Engineer: The target is a class I SAM-dependent methyltransferase.

Target sequence: MFTGKIYSGWMEDSQGEKIKEILKNVRPQKRVLDIGCGPGFLENFISDSFMVDTDLENLKKAKGEGNKVLADGSHLPFKDKSFKTIFCIDTIHLLDTEKIKEEIKRVLRGGTAVITAFCNEYNKSEKMSKLREPFEDFNIEREFFAGKREMDAVIVVRNN

Starting binder: MSEEEREFKKLAAEGHLDMVKKHGIEDLILIIIRIKTPEGEILYALIFPREENLEEVLDLIPDNENVKILEVLNKEEVEEFLKKL

Here is the predicted structure of the unmutated complex.
């Protein structure tokens, strides 16, 4: 009975805190891409992003001010070097990790990409290592953990 | 037109109109795109506010043998498009 309301509020709080920590370490520069945007947790803090998700229901929940893209991050419908900042929050571990990484590399214009994956205190070192591995051909500028009970391993990378 | 293509176009058009209703933004533009991949053809949709942004958004989308824009529709055109599906 009460779990639905309490659960929803708790999830928004935990995602919001994690994203705030990430944004303390990264200042987005236009044009911004949000791969796997979900219901727009990032967009509660930034505007004018391109919000990519495979789930139309997620895009319908997100703020109406953003550009909404019903697409798969492994085959982005954008030209090379179109985005200055890319976020891929809790998304890289979906199918086609290599394809998503190649698309990030392709569409990034001399800027940064923020890639994250869920972790916990027991597996965070392993998760960070696995997160870093596909991005070894990028310049990895930062690595850190964000969030408390729902923690992400975070890397901030730049095209070479 | 295949049945899968028709169903996607219907889903995207209904989604666009739902967003117009939910957010009160009547000048939302729907773009439907076909992408050729090694695994086959897939369809995407882009939904964004304001016709004044259209040229900038279109400039981001490739126009080549692998990426084709199939539809560019405003609200009224989406409504008519749905009637034909």
């Amino acid at each position: 009975m009460f779990t639905g309301k309490i659960y929803s509020g708790w999830m928004e709080d935990s995602q919001g805190e994690k994203i705030k920590e990430i944004l303390k370490n990264v200042r987005p520069q236009k044009r911004v891409l949000d791969i796997g945007c979900g219901p727009g947790f990032l967009e509660n803090f930034i505007s004018d992003s391109f919000m990519v998700d495979t789930d139309l229901e997620n895009l319908k929940k997100a703020k109406g001010e953003g550009n909404k893209v019903l697409a798969d991050g492994s085959h982005l419908p954008f030209k090379d070097k179109s985005f200055k900042t890319i976020f891929c929050i809790d998304t890289i571990h979906l199918l086609d990790t290599e394809k998503i990484k190649e698309e990030i590399k392709r569409v990034l214009r001399g800027g940064t990409a923020v890639i994250t994956a869920f972790c916990n205190e027991y597996n965070k070192s392993e998760k960070m290592s696995k997160l870093r591995e596909p991005f070894e051909d990028f310049n990895i500028e930062r690595e850190f953990f964000a969030g408390k009970r729902e923690m992400d391993a975070v890397i901030v990378v730049r095209n070479n | 037109m295949s049945e899968e293509e028709r169903e996607f176009k219907k889903l995207a058009a209904e989604g666009h109109l739902d967003m117009v209703k939910k957010h009160g933004i009547e000048d939302l533009i729907l773009i439907i795109i076909r992408i050729k991949t090694p695994e086959g053809e897939i369809l995407y949709a882009l939904i964004f506010p304001r016709e004044e942004n259209l040229e900038e958004v279109l400039d981001l989308i490739p126009d080549n043998e692998n990426v084709k824009i199939l539809e560019v529709l405003n609200k009224e055109e989406v409504e008519e498009f749905l009637k034909k599906l």

Analyst: All structures and outcomes here are computed predictions, not measurements.

Engineer: What does Y44E/L60H do? On binder strand 2, Y44 lies against target L70, A71, D72, H75 and P77. In helix 2, L60 touches target R31 and F50.

Analyst: Predicted binding is much weaker, so the starting design remains the current lead. E44 retains only contact with target A71 and a hydrogen bond to D72's backbone. H60 keeps a backbone bond to target K79 but leaves R31 and F50. Lost hydrophobic packing at either site could be responsible.

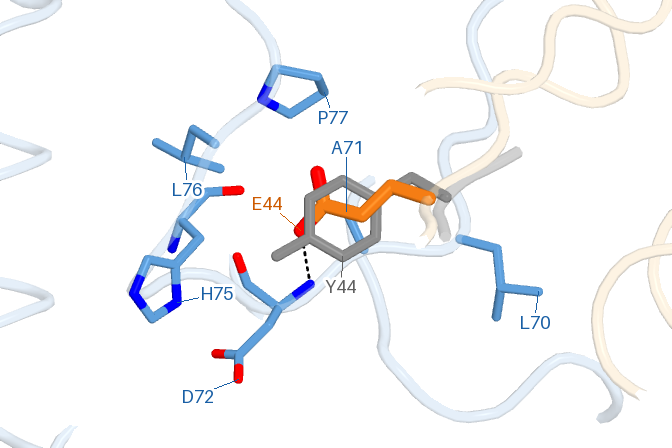
Y44E, with the old side chain gray, the new one orange, and target residues including L70, H75 and P77 blue. In every panel, a dashed line is a polar contact in that particular model; some don't hold up in repeat predictions, and the text doesn't count them.

Engineer: And M19I/L46A? In helix 1, M19 touches target L59, K60 and K68, while L46 on strand 2 meets target V69.

Analyst: The ranking hardly moves, and neither edit is kept. I19 loses target L59 and A46 only grazes V69, but binder I33 and H23 gain target P77 and K63, respectively, perhaps compensating.

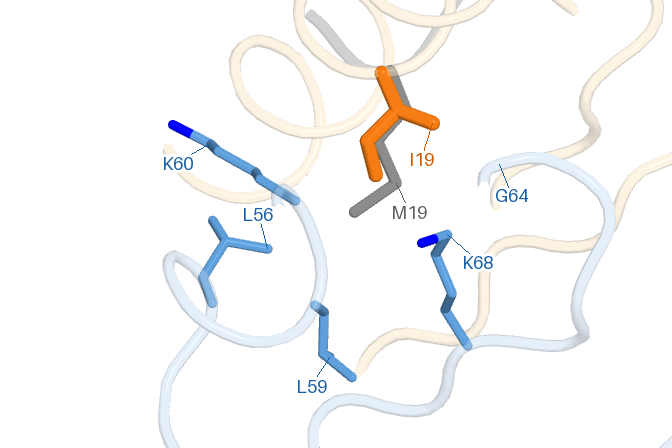
M19I beside target L59, K60 and K68.

Engineer: What about I35V/L46A? This pairs the same trim beside target V69 with shortening I35, which reaches target P77 from strand 1.

Analyst: It ranks higher and becomes the current lead. Both new side chains make little contact, binder A45 stops packing against target L70, and binder I33 meets target P77. Smaller residues may let the strands settle differently, though neither edit earns credit alone.

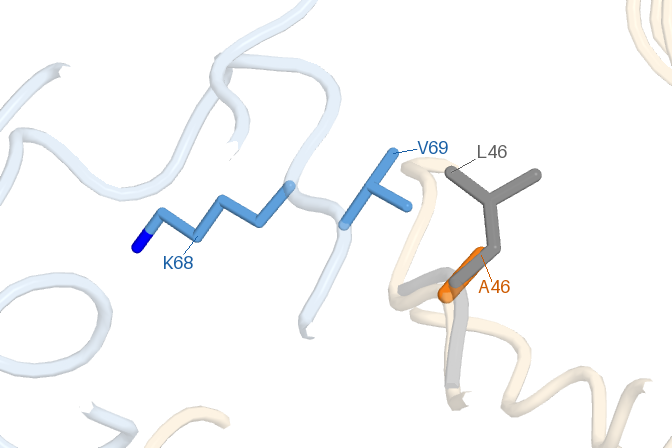
L46A beside target K68 and V69.

Engineer: On that lead, how does A45E fare? A45, on strand 2, shares a backbone hydrogen bond with target L70.

Analyst: It underperforms badly in silico. E45 keeps the bond and presses against L70, but binder F8 and L11 lose target L70 and L56. A charged group probably disrupts this hydrophobic cluster.

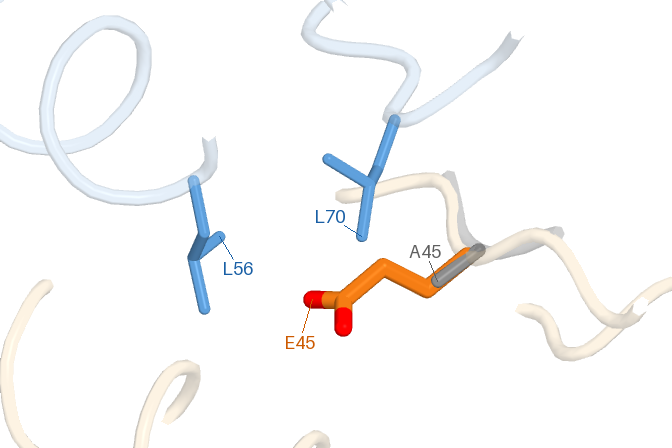
A45E with target L56 and L70.

Engineer: And D59P? In helix 2, D59 holds target K79 through a salt bridge and a backbone hydrogen bond.

Analyst: Predicted binding is similar, so the current lead stands. Proline preserves the hydrogen bond, but the salt bridge goes, as does binder E56's bridge to target R31. Neither seems essential.

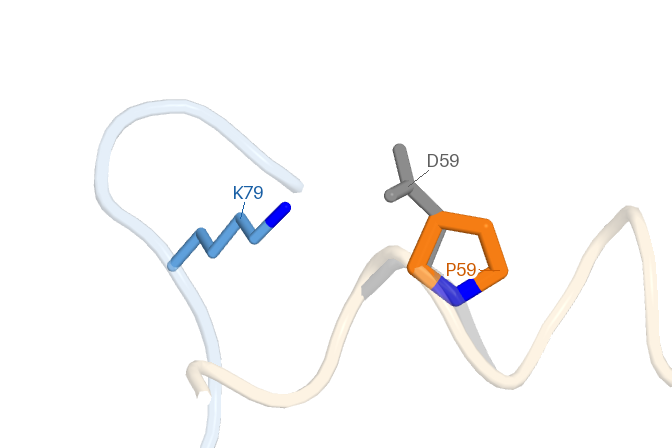
D59P beside target K79.

Engineer: What happens with G15E/I47M? G15 in helix 1 only brushes target L56 and K60. I47 on strand 2 pairs its backbone with target K68.

Analyst: This variant ranks far lower. M47 maintains the pairing. E15 contacts both L56 and K60 and forms a salt bridge with that lysine, which binder D18 and H23 release. Crowding is plausible, but methionine's share is unresolved.

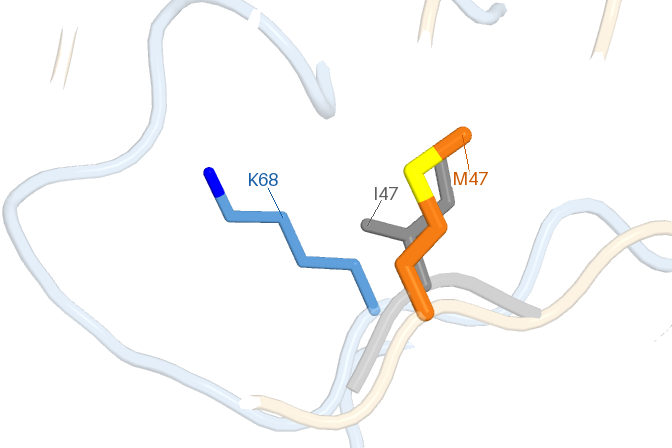
I47M beside target K68.

Engineer: How about M19W, replacing the helix 1 methionine against target L59, K60 and K68?

Analyst: It is expected to be a much weaker binder. Tryptophan hydrogen-bonds to target K60's backbone but loses L59, while binder D18 and H23 again release K60. The bulky ring likely displaces its neighbors.

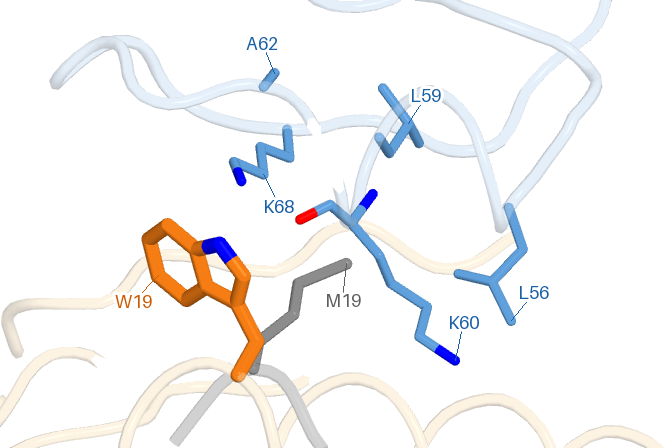
M19W among target L59, K60 and K68.

Engineer: And L11Q/F48L? L11 in helix 1 rests on target L56, and F48 on strand 2 rests on target N67.

Analyst: It ranks about level and is not adopted. Q11 largely withdraws from L56, L48 still reaches N67, and binder N53 gains a hydrogen bond to that asparagine. Gains and losses may cancel.

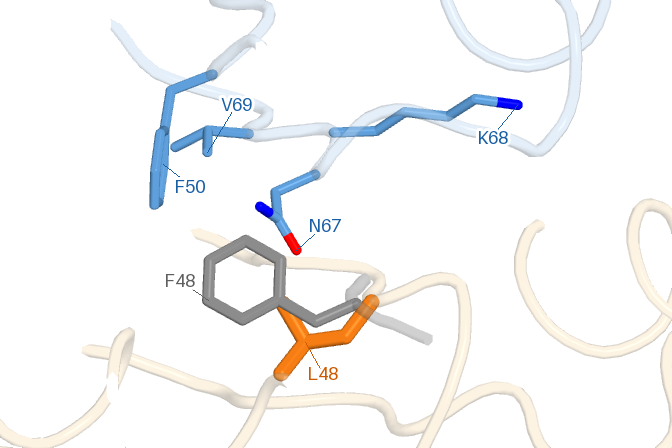
F48L near target F50, N67 and V69.

Engineer: What does V35A do? This strand 1 valine only skims target H75 and P77.

Analyst: Predicted binding is essentially unchanged, and valine stays. Alanine has no lasting target contact, suggesting that this position now contributes little directly.

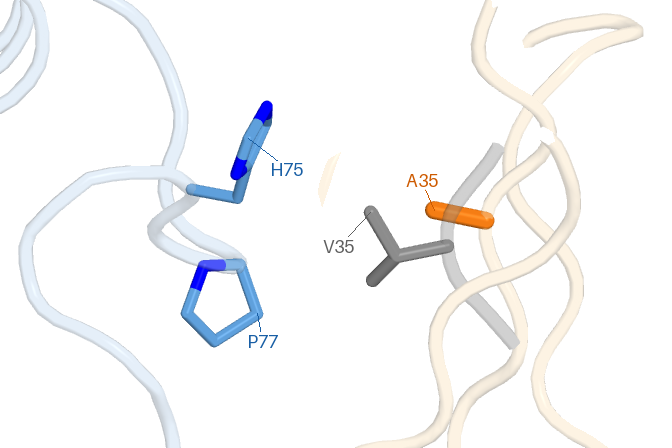
V35A with target H75 and P77.

Engineer: And E56D, shortening the helix 2 acid that forms a salt bridge with target R31?

Analyst: It roughly ties the current lead without replacing it. Aspartate scarcely reaches the arginine, again suggesting a dispensable bridge. Water often competes well for surface charges.

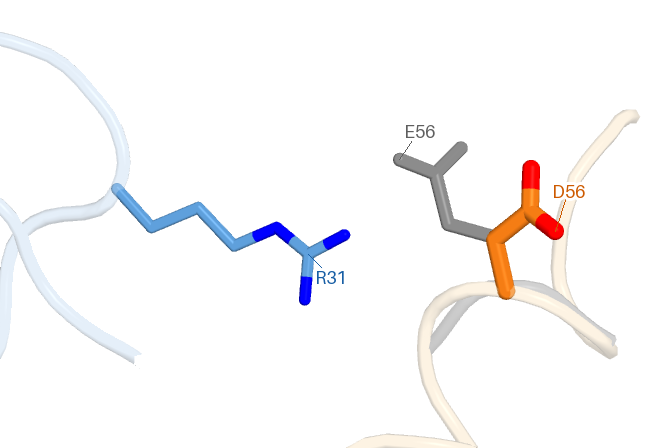
E56D beside target R31.

Engineer: What about D18E/I61Y? D18 in helix 1 makes a salt bridge with target K60, and loop residue I61 grazes target P77 and K79.

Analyst: That variant ranks lower. E18 retains the bridge and Y61 lies against target P77 and F78. However, binder I33 loses P77, and binder H23 loses its bonds to the target backbone at K60 and A62. The new packing may cost more than it adds, though either edit could be responsible.

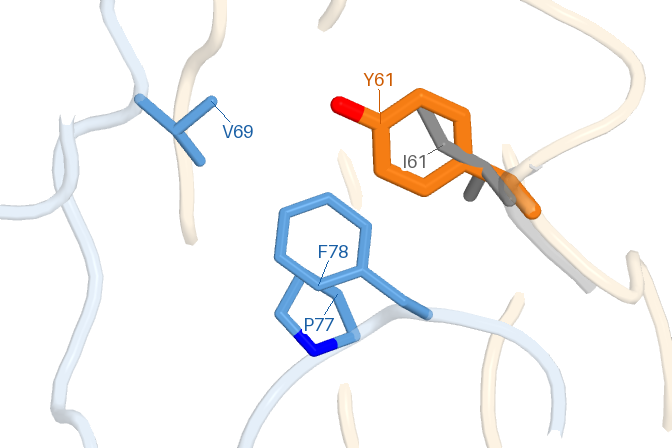
I61Y near target V69, P77 and F78.

Engineer: How does I47W fare, where strand 2 pairs with target K68's backbone?

Analyst: It performs comparably in silico, so isoleucine stays. Tryptophan keeps the pairing and adds packing against target L56, K68 and L70. The contacts don't explain why this brings no gain.

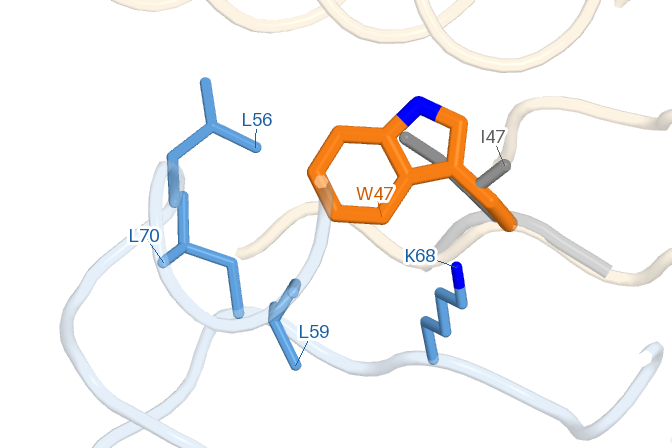
I47W among target L56, K68 and L70.

Engineer: And M19I by itself, at the helix 1 contact with target L59, K60 and K68?

Analyst: The ranking holds steady, and the edit is dropped. Isoleucine loses L59 but retains both lysines. The site apparently accepts a compact hydrophobic residue more readily than tryptophan.

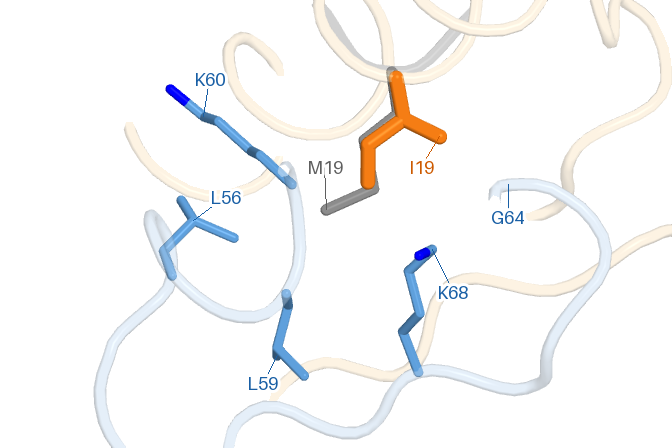
M19I with target L59, K60 and K68.

Engineer: What of G15E/H23Y, both in helix 1? G15 lightly touches target L56 and K60. H23 bonds to the target backbone at K60 and A62 and contacts K63 and G64.

Analyst: Predicted binding is far weaker. Y23 keeps both bonds but loses K63. E15 again bridges to target K60, and binder D18 loses its packing there. Both variants containing G15E fall sharply, which casts suspicion on it without isolating it.

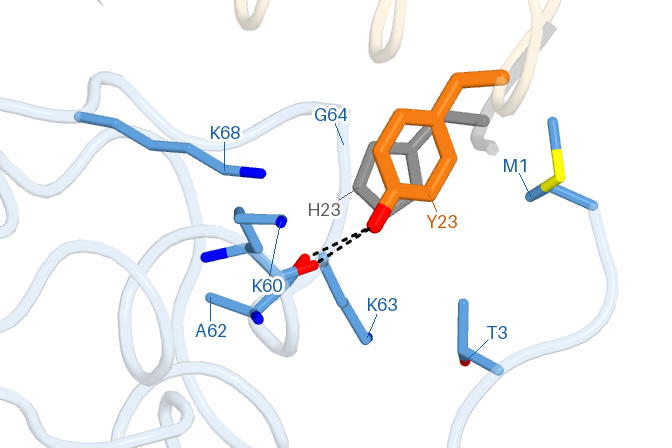
H23Y near target K60, A62, K63 and G64.

Engineer: And P49Y/D59W? P49 on strand 2 touches target E65 and N67, while D59 in helix 2 pairs with target K79.

Analyst: It ranks much lower. Y49 retains only E65. W59 gives up the salt bridge and lies against target R31, K79 and S82. Since D59P tolerates losing that bridge, added bulk at one or both positions is a likelier cause.

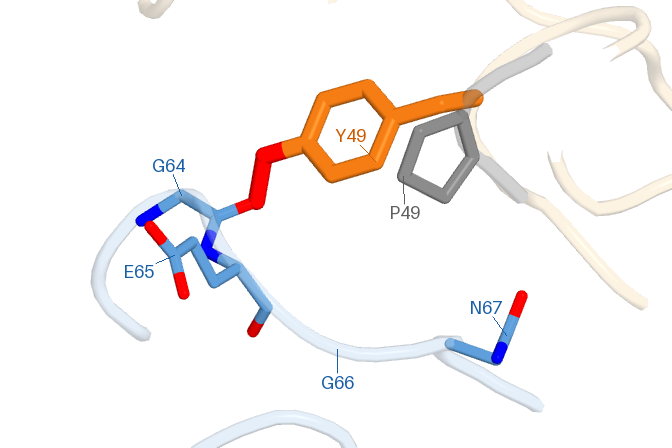
P49Y beside target E65, G66 and N67.

Engineer: What does P49L do to that same proline against target E65 and N67?

Analyst: It outperforms the current lead in silico and is kept. Leucine merely grazes N67, so its own contacts don't explain the gain. Strand 2 shifts by one residue, however: binder A46 and F48 now pair with target L70 and K68, replacing A45 and I47. Removing proline's backbone constraint may allow this, although P49Y/D59W shows that removal is no guarantee of improvement.

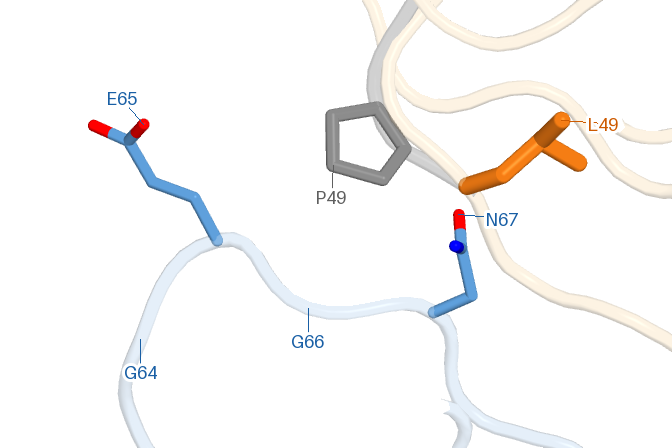
P49L beside target E65, G66 and N67.

Engineer: Which design comes out best overall?

Analyst: The one carrying I35V/L46A/P49L. It ranks far higher than the start, and its interface is predicted with confidence.

Its sequence: MSEEEREFKKLAAEGHLDMVKKHGIEDLILIIIRVKTPEGEILYAAIFLREENLEEVLDLIPDNENVKILEVLNKEEVEEFLKKL

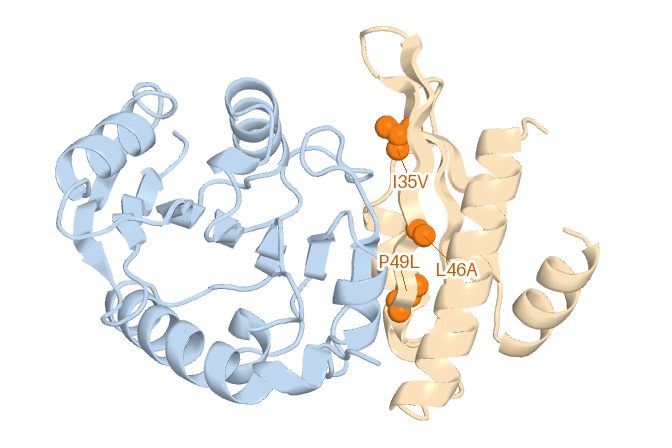
The final complex, with the target pale blue, the binder pale orange and side chains that differ from the start as orange spheres.

Engineer: So what does this target want from a binder?

Analyst: The predictions favor a strand whose backbone pairs with target K68 and L70, surrounded by nonpolar side chains. Small binder A45 fits against target A71 and P77, I47 covers target V69 and F78, and aromatic F48 meets target L56 and K68. Binder I33 also reaches P77, while T37 and L43 cover target H75.

On one flank, they favor hydrophobic binder F8 against target L70, methionine or isoleucine at binder position 19, and polar D18 and H23 engaging target K60. On the other, binder V57 and L60 supply nonpolar cover for target F50, with backbone bonds from binder positions 59 and 60 to target K79. The salt bridges from helix 2 appear optional.

They also favor small residues at binder positions 35 and 46 together, and leucine over proline at 49. They disfavor A45E, M19W and the pairs Y44E/L60H, D18E/I61Y and P49Y/D59W, and G15E is suspect, although all of those comparisons precede the strand shift. Extra contacts alone do not promise stronger predicted binding, especially when they displace existing ones.